Engineer: This site mixes greasy side chains with amides and charges, spread over helix, strands and loops. A binder has to cover the nonpolar parts without stranding polar groups away from water. The target is excinuclease ABC subunit C from the Bacteroidota/Chlorobiota group, and the binder is a 94-residue minibinder.

Target sequence: MNYFTYIIQSESTEKLYIGQTNNIQNRLLQHNSDISLSTKNKGPWKILFVKGFESRTEAILPEKKLKAFKNKQRILRWIELNSP

Starting binder: DPFSEKKFLKAIRKVLKNFGLKVFFKKFEKLLEMAKKTKSVKTLKSFADDFFKVMEKHIKKKKLSKKDRKKLKRVVTAMENFFKLRIILKQNQQ

Predicted structure:
């Protein structure tokens, strides 16, 4: 699996971030090193959800769905229902 | 790849040693070895939860500056993320 959908949470603000990447380990390190403008100054970030896919198109669909919720509690419930 | 497992573990070891937490790095390495051999994800999660709970409790007792406490928190979170990712990838291959 080369593509990943992920959800991370700021430990300081409790805000959620939803993303897609083809290099999950590097991307998570970037979020916690204040390189990413989207998560800058809100670290440290912890992983709530990661799922791998064979294609970028497959990974984008759950990302778009989750972003469309625009509701933290709905996203957290989705994680609970979609986590093994 | 600008980040590798070896580079990550070396950086973590150095920070933990500097704060007198070398024993926790050794236990973390053992936890990673256990994750390679253990089939039960629930058991691995339980061991990881216990490890990080004990480590956080120990860090809370230390007399640390706000800056140093923040640095250690970032390191602990990086360790948690590293272990969580290995468990999640193991589950997705089942």
């Amino acid at each position: 699996m080369n593509y990943f959908t992920y959800i991370i949470q700021s430990e300081s603000t409790e805000k959620l971030y939803i993303g897609q990447t083809n290099n999950i380990q590097n991307r998570l390190l970037q979020h916690n090193s204040d390189i990413s403008l989207s998560t800058k100054n809100k670290g440290p970030w912890k992983i709530l959800f990661v799922k791998g896919f064979e294609s970028r198109t497959e990974a984008i669909l759950p990302e778009k769905k989750l972003k469309a919720f625009k509701n933290k509690q709905r996203i957290l419930r989705w994680i609970e229902l979609n986590s093994p | 790849d600008p980040f590798s497992e070896k580079k990550f573990l070396k950086a973590i070891r150095k920070v933990l040693k500097n704060f007198g937490l070398k024993v926790f790095f050794k236990k973390f390495e053992k936890l990673l070895e256990m994750a390679k051999k253990t089939k039960s994800v629930k058991t691995l999660k339980s061991f990881a939860d216990d490890f990080f709970k004990v480590m956080e409790k120990h860090i809370k007792k230390k007399k640390l500056s706000k800056k140093d406490r923040k640095k250690l928190k970032r390191v602990v979170t990086a360790m948690e993320n590293f272990f969580k990712l290995r468990i999640i990838l193991k589950q997705n291959q089942q």

Analyst: Every structure and outcome here is computed, so the effects are plausible predictions that no measurement has verified. Each variant is compared with the parent sequence, meaning the best design so far.

Engineer: Do Thr77Val and Asn92Ile, both in binder helix 4, sacrifice binding strength?

Analyst: No, predicted strength improves, and both carry forward. The starting binder has no reliable placement, whereas now Val77 rests against target Glu11, Pro44 and Lys46, and Ile92 against target Met1. Nonpolar side chains probably suit those carbon-rich surfaces, though neither substitution can take sole credit.

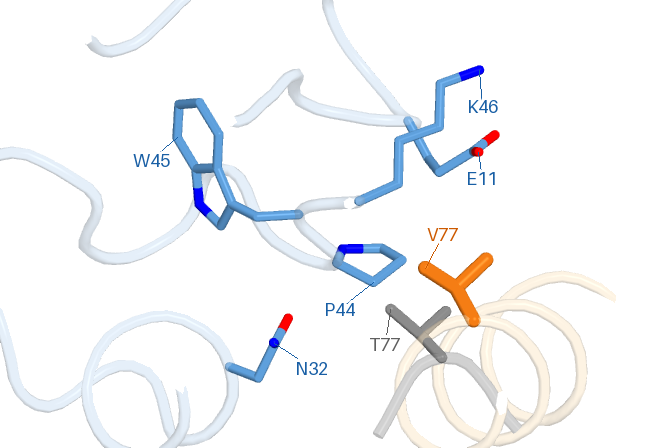
Thr77Val near target Glu11, Pro44 and Lys46, with the old side chain gray, the new one orange and target residues blue. Only one of the repeated predictions is pictured each time, with dashes for its possible hydrogen bonds; the text follows the consensus of the predictions, so the two can differ.

Engineer: Do Lys73Leu and Asn81Lys, in the same helix, compromise binding relative to the parent sequence?

Analyst: Yes, predicted binding suffers badly. In the parent, Lys73 grazes target Glu11 and Pro44, while Asn81 hydrogen-bonds to the backbone of target Trp45 and Ile47. The variant cannot be placed with confidence. An amide both donates and accepts hydrogen bonds, whereas lysine only donates, which may be part of the trouble.

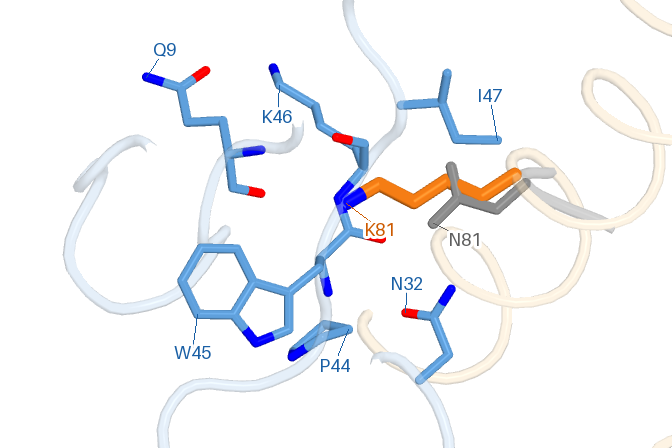
Asn81Lys laid onto the parent's pose, beside target Trp45, Lys46 and Ile47.

Engineer: What would you expect from Asn81Ser with Leu89Val?

Analyst: Expect weaker binding, likely, with no dependable pose. Both substitutions shorten helix 4 side chains. Serine may not reach the target backbone that Asn81 holds, and valine may lose Leu89's contact with target Gln25.

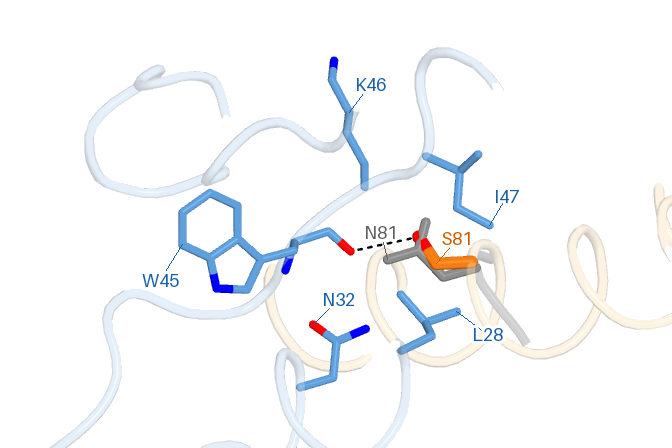
Asn81Ser beside target Trp45, Lys46 and Ile47.

Engineer: Do Arg74Ile and Val77Tyr, also in helix 4, make it bind better?

Analyst: No, it is predicted to bind worse, and its placement becomes uncertain. The parent's Arg74 forms a salt bridge with target Asp34 and a hydrogen bond to the target's Gly43 backbone, neither of which an isoleucine side chain can make. Tyrosine may also be too bulky where Val77 meets target Pro44.

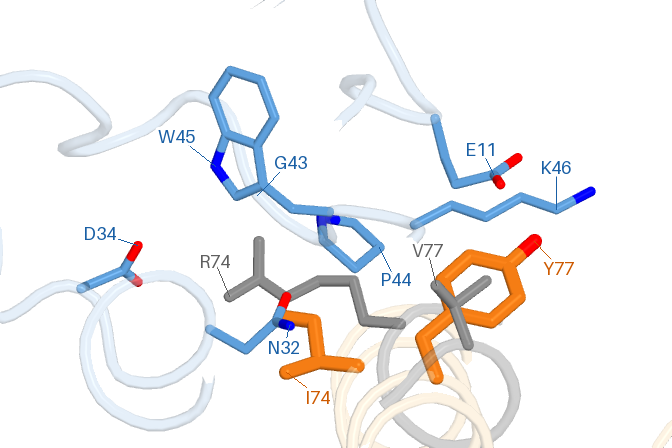
Arg74Ile and Val77Tyr near target Asp34, Gly43, Pro44 and Lys46.

Engineer: Do Glu5Gln in helix 1 and Leu85Glu in helix 4 cost binding strength?

Analyst: Yes, a great deal of predicted strength is lost, and no convincing pose remains. Binder Glu5 has no lasting contact, but Leu85 sits against target Ile24, Gln25 and Leu28. Pressing a carboxylate onto that largely nonpolar patch probably strips it of water with little in return.

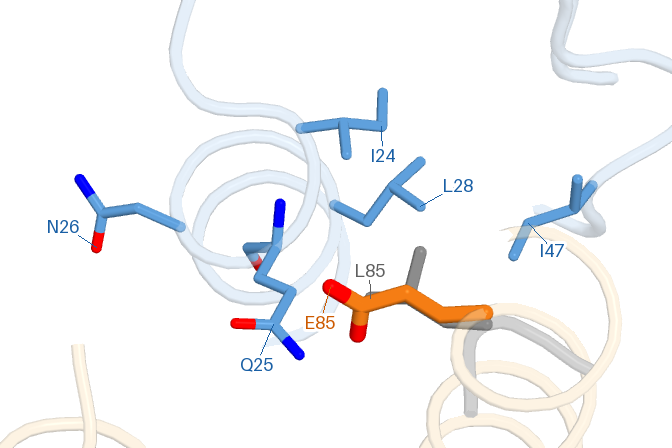
Leu85Glu beside target Ile24, Gln25 and Leu28.

Engineer: Do Ser4Asp, in the opening loop, and Ala78Asn, in helix 4, compromise binding?

Analyst: No, they bring a large predicted improvement and join the parent sequence. Ala78 has no steady partner, while Asn78 hydrogen-bonds to target Asn32. Binder position 4 stays off the target, but its neighbours engage: the Asp1 backbone bonds to target Asn23 and Asn26, and Phe3 meets target Gln25. The gain could come from the new amide, the settled loop or both.

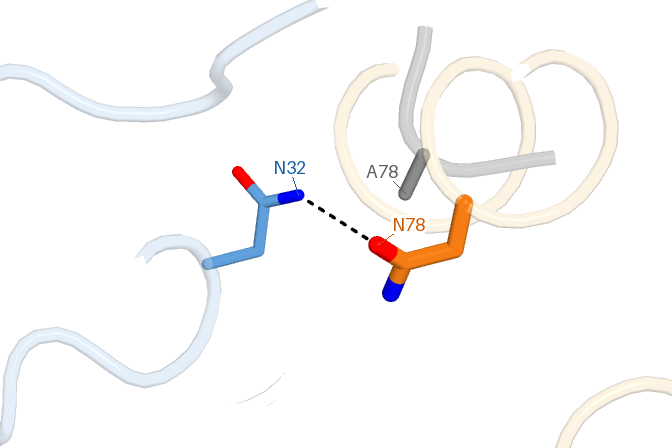
Ala78Asn beside target Asn32.

Engineer: What would you expect if Lys84Ala and Ile88Tyr were applied to helix 4?

Analyst: Expect stronger binding, probably, so both are kept. Ile88 touches target Val50; Tyr88 also covers target Lys51 and hydrogen-bonds to the target's Gly52 backbone. That longer reach may outweigh the losses, since Ala84 gives up lysine's bond to the backbone of target Ile47, and binder Leu89 leaves target Phe4.

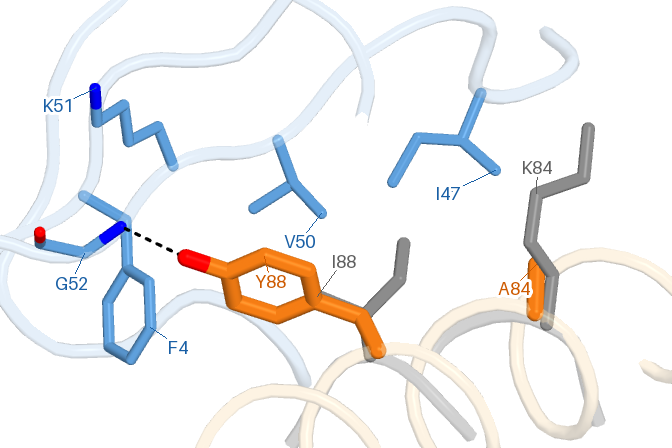
Ile88Tyr and Lys84Ala near target Ile47, Val50, Lys51 and Gly52.

Engineer: Does binding go up with Phe82Met and the reversal Tyr88Ile, both in that helix?

Analyst: No, modelled binding is far worse. Ile88 keeps target Val50 but loses Lys51 and Gly52, and Met82 drops phenylalanine's faint contact with target Gln25. Packing elsewhere shifts both ways. This supports a role for the tyrosine, although it isn't changed alone.

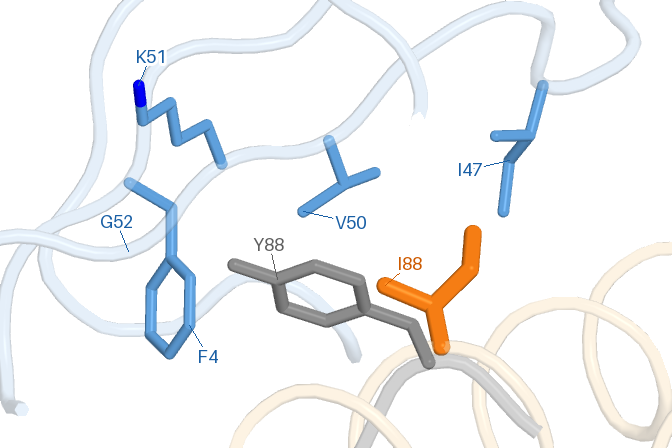
Tyr88Ile beside target Val50, Lys51 and Gly52.

Engineer: Does Asp49Glu in helix 3, with Lys73Leu and Phe82Leu, sacrifice strength?

Analyst: Yes, predicted strength falls sharply. In this parent, Lys73 lies along target Glu11 and Pro44 and forms a salt bridge with the glutamate; leucine does neither. Binder position 49 is out of contact either way, and Leu82 loses a light touch on target Gln25. The missing charge pair is a plausible cause, but it is not isolated.

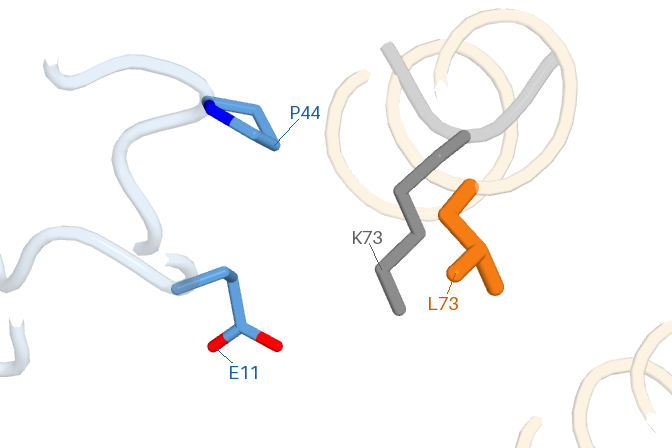
Lys73Leu beside target Glu11 and Pro44.

Engineer: Does Pro2Phe in the opening loop, with Glu80Asp and Gln91Arg in helix 4, compromise binding?

Analyst: Yes, severely, according to the prediction. Asp80 retains the salt bridge to target Lys46, Phe2 only skims the target as proline does, and Arg91 makes fuller contact with target Pro84. Binder Asp1 loses its backbone bond to target Asn26, yet other packing is gained. The contacts don't explain so large a drop.

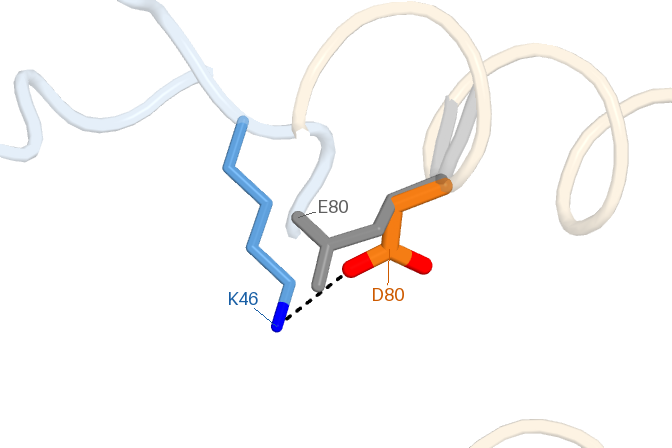
Glu80Asp beside target Lys46.

Engineer: What should I expect from Lys22Gly, in helix 2, with Phe82Leu?

Analyst: Expect much weaker binding, likely. Binder position 22 stays clear of the target, and position 82 brushes target Gln25 before and after, though Lys73 slips off target Pro44. The cause may lie within the binder, since glycine tends to destabilize helices and Phe82 could support the fold.

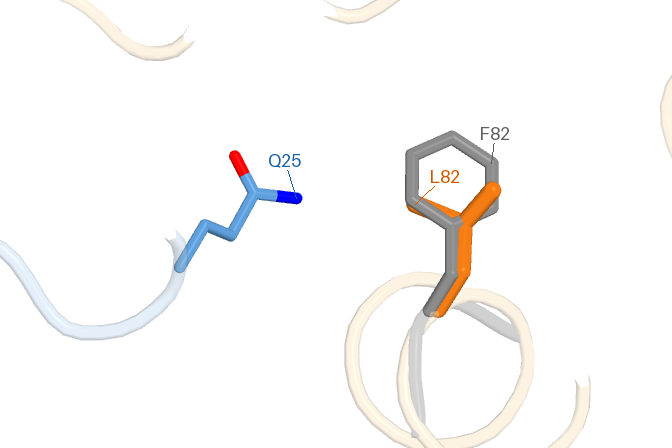
Phe82Leu beside target Gln25.

Engineer: Does it bind better with Asp1Gln at the chain's start, Val15Pro in helix 1 and Glu80Tyr?

Analyst: Yes, predicted binding goes up, and all three carry forward. Tyr80 trades the salt bridge with target Lys46 for packing against both Lys46 and Ile47. Lysine has a long hydrocarbon stem, which may suit an aromatic ring. Gln1 keeps the backbone bonds to target Asn23 and Asn26, and binder position 15 has no regular contact either way. Proline usually disrupts helices, so its inclusion doesn't show that it helps.

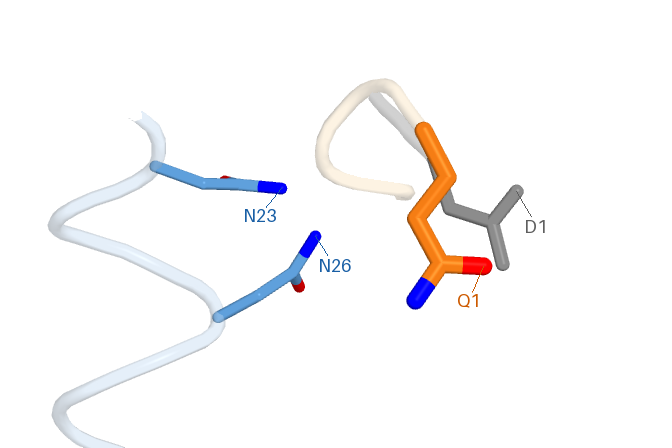
Asp1Gln beside target Asn23 and Asn26.

Engineer: Do Phe8Thr, in helix 1, and the reversal Tyr80Glu sacrifice strength?

Analyst: Yes, computed strength drops steeply. Phe8 leans on target Leu29, whereas Thr8 merely grazes target Gln25. Binder Phe3 and Asn78 also lose Leu29, and Glu80 returns from ring packing to its salt bridge. Uncovering that target leucine probably contributes.

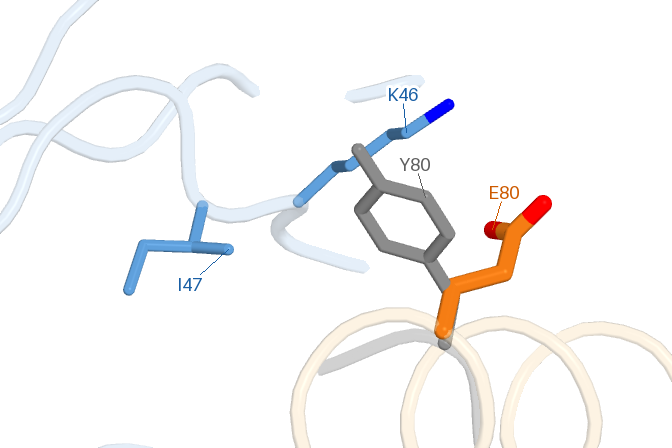
Tyr80Glu beside target Lys46 and Ile47.

Engineer: Does Arg74Ala with Tyr80Glu compromise binding relative to the parent sequence?

Analyst: Yes, it is predicted to weaken binding. Arg74 now lies against target Asn32, while alanine just reaches target Pro44. Binder Asn78 loses target Leu29, and Glu80 again pairs with target Lys46 but leaves Ile47. Reduced packing at either substituted position could be responsible.

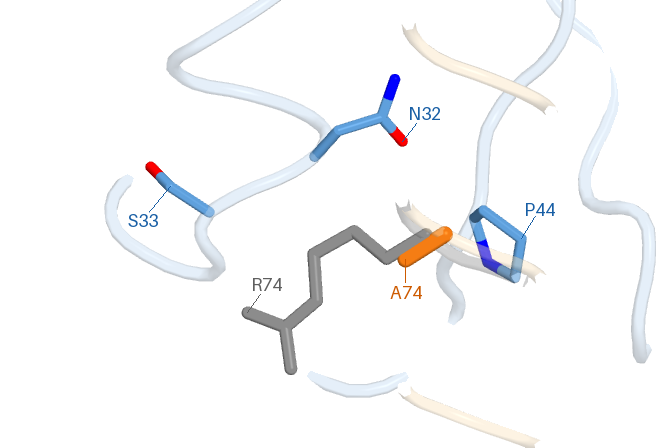
Arg74Ala near target Asn32, Ser33 and Pro44.

Engineer: What would you expect from Ser40Asp, in a loop, and Asp50Lys, in helix 3?

Analyst: Expect roughly unchanged binding, so the parent sequence stays. Neither position holds the target before or after, which probably explains why these charge changes are tolerated.

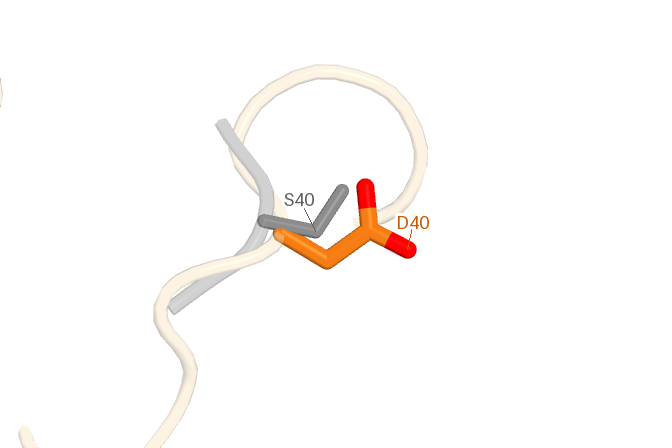
Ser40Asp, with no target residue close enough to draw.

Engineer: Does Phe3Lys in the opening loop, with Tyr80Glu, make it bind better?

Analyst: No, it is predicted to bind far worse. Phe3 covers target Gln25, Asn26 and Leu29, but lysine finds no stable partner, and binder Gln1 loses its bonds to target Asn23 and Asn26. Glu80 again swaps packing for a salt bridge. The drop exceeds that of Tyr80Glu with Arg74Ala, suggesting that a charge suits binder position 3 poorly.

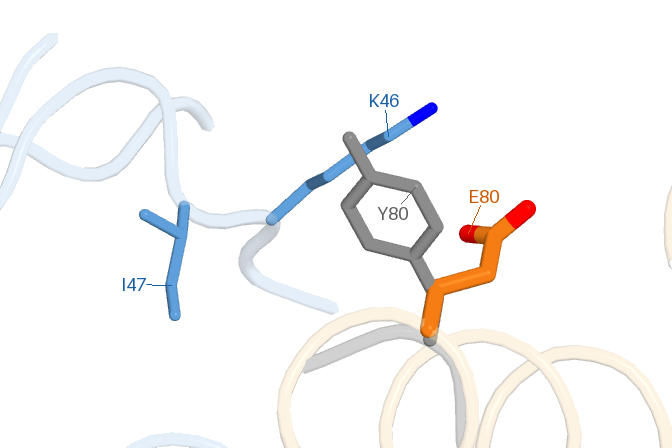
Tyr80Glu next to target Lys46 and Ile47.

Engineer: Do Phe3Leu and Val77Leu sacrifice binding strength?

Analyst: No, predicted strength is about preserved, and the parent sequence stays. Leu3 only brushes target Gln25, and Gln1 loses its backbone bonds. However, Leu77 adds target Glu11 to valine's contacts with Pro44 and Lys46, binder Pro2 meets target Phe4, and the binder's Asp4 backbone bonds to target Gln25. These gains may offset the losses.

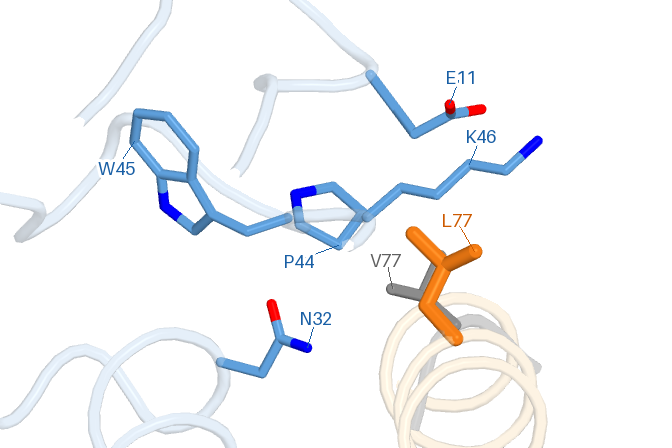
Val77Leu near target Glu11, Pro44 and Lys46.

Engineer: Which design comes out best overall?

Analyst: The one carrying Asp1Gln, Ser4Asp, Val15Pro, Thr77Val, Ala78Asn, Glu80Tyr, Lys84Ala, Ile88Tyr and Asn92Ile. It is predicted to bind far better than the start, with a confidently modelled interface.

Final binder: QPFDEKKFLKAIRKPLKNFGLKVFFKKFEKLLEMAKKTKSVKTLKSFADDFFKVMEKHIKKKKLSKKDRKKLKRVVVNMYNFFALRIYLKQIQQ

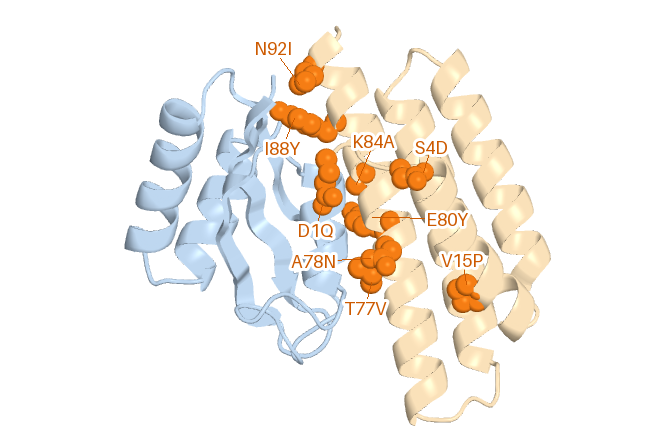
The whole final complex, with the target pale blue, the binder pale orange and side chains that differ from the start as orange spheres.

Engineer: So what does this target want from a binder?

Analyst: The predictions favor an interface carried by binder helix 4, combining packing with well-placed polar groups. On the polar side, that means Lys73 opposite target Glu11, Asn78 reaching target Asn32, and Asn81 bonding to the backbone of target Trp45 and Ile47. For packing, they favor valine or leucine at 77 against target Pro44, Leu85 against target Ile24, and a long arginine at 74. Tyrosine suits position 80, over target Lys46 and Ile47, and position 88, where it also bonds to target Gly52. Beyond that helix, they favor Phe8 on target Leu29 and a nonpolar residue at binder position 3.

They disfavor charge at binder positions 3 and 85, a bulky ring at 77, and replacing Lys73, Asn81 or either tyrosine. Every variant replacing binder Phe82 also fares badly, despite its slight contact. Because the substitutions come in groups, each of these preferences remains an inference.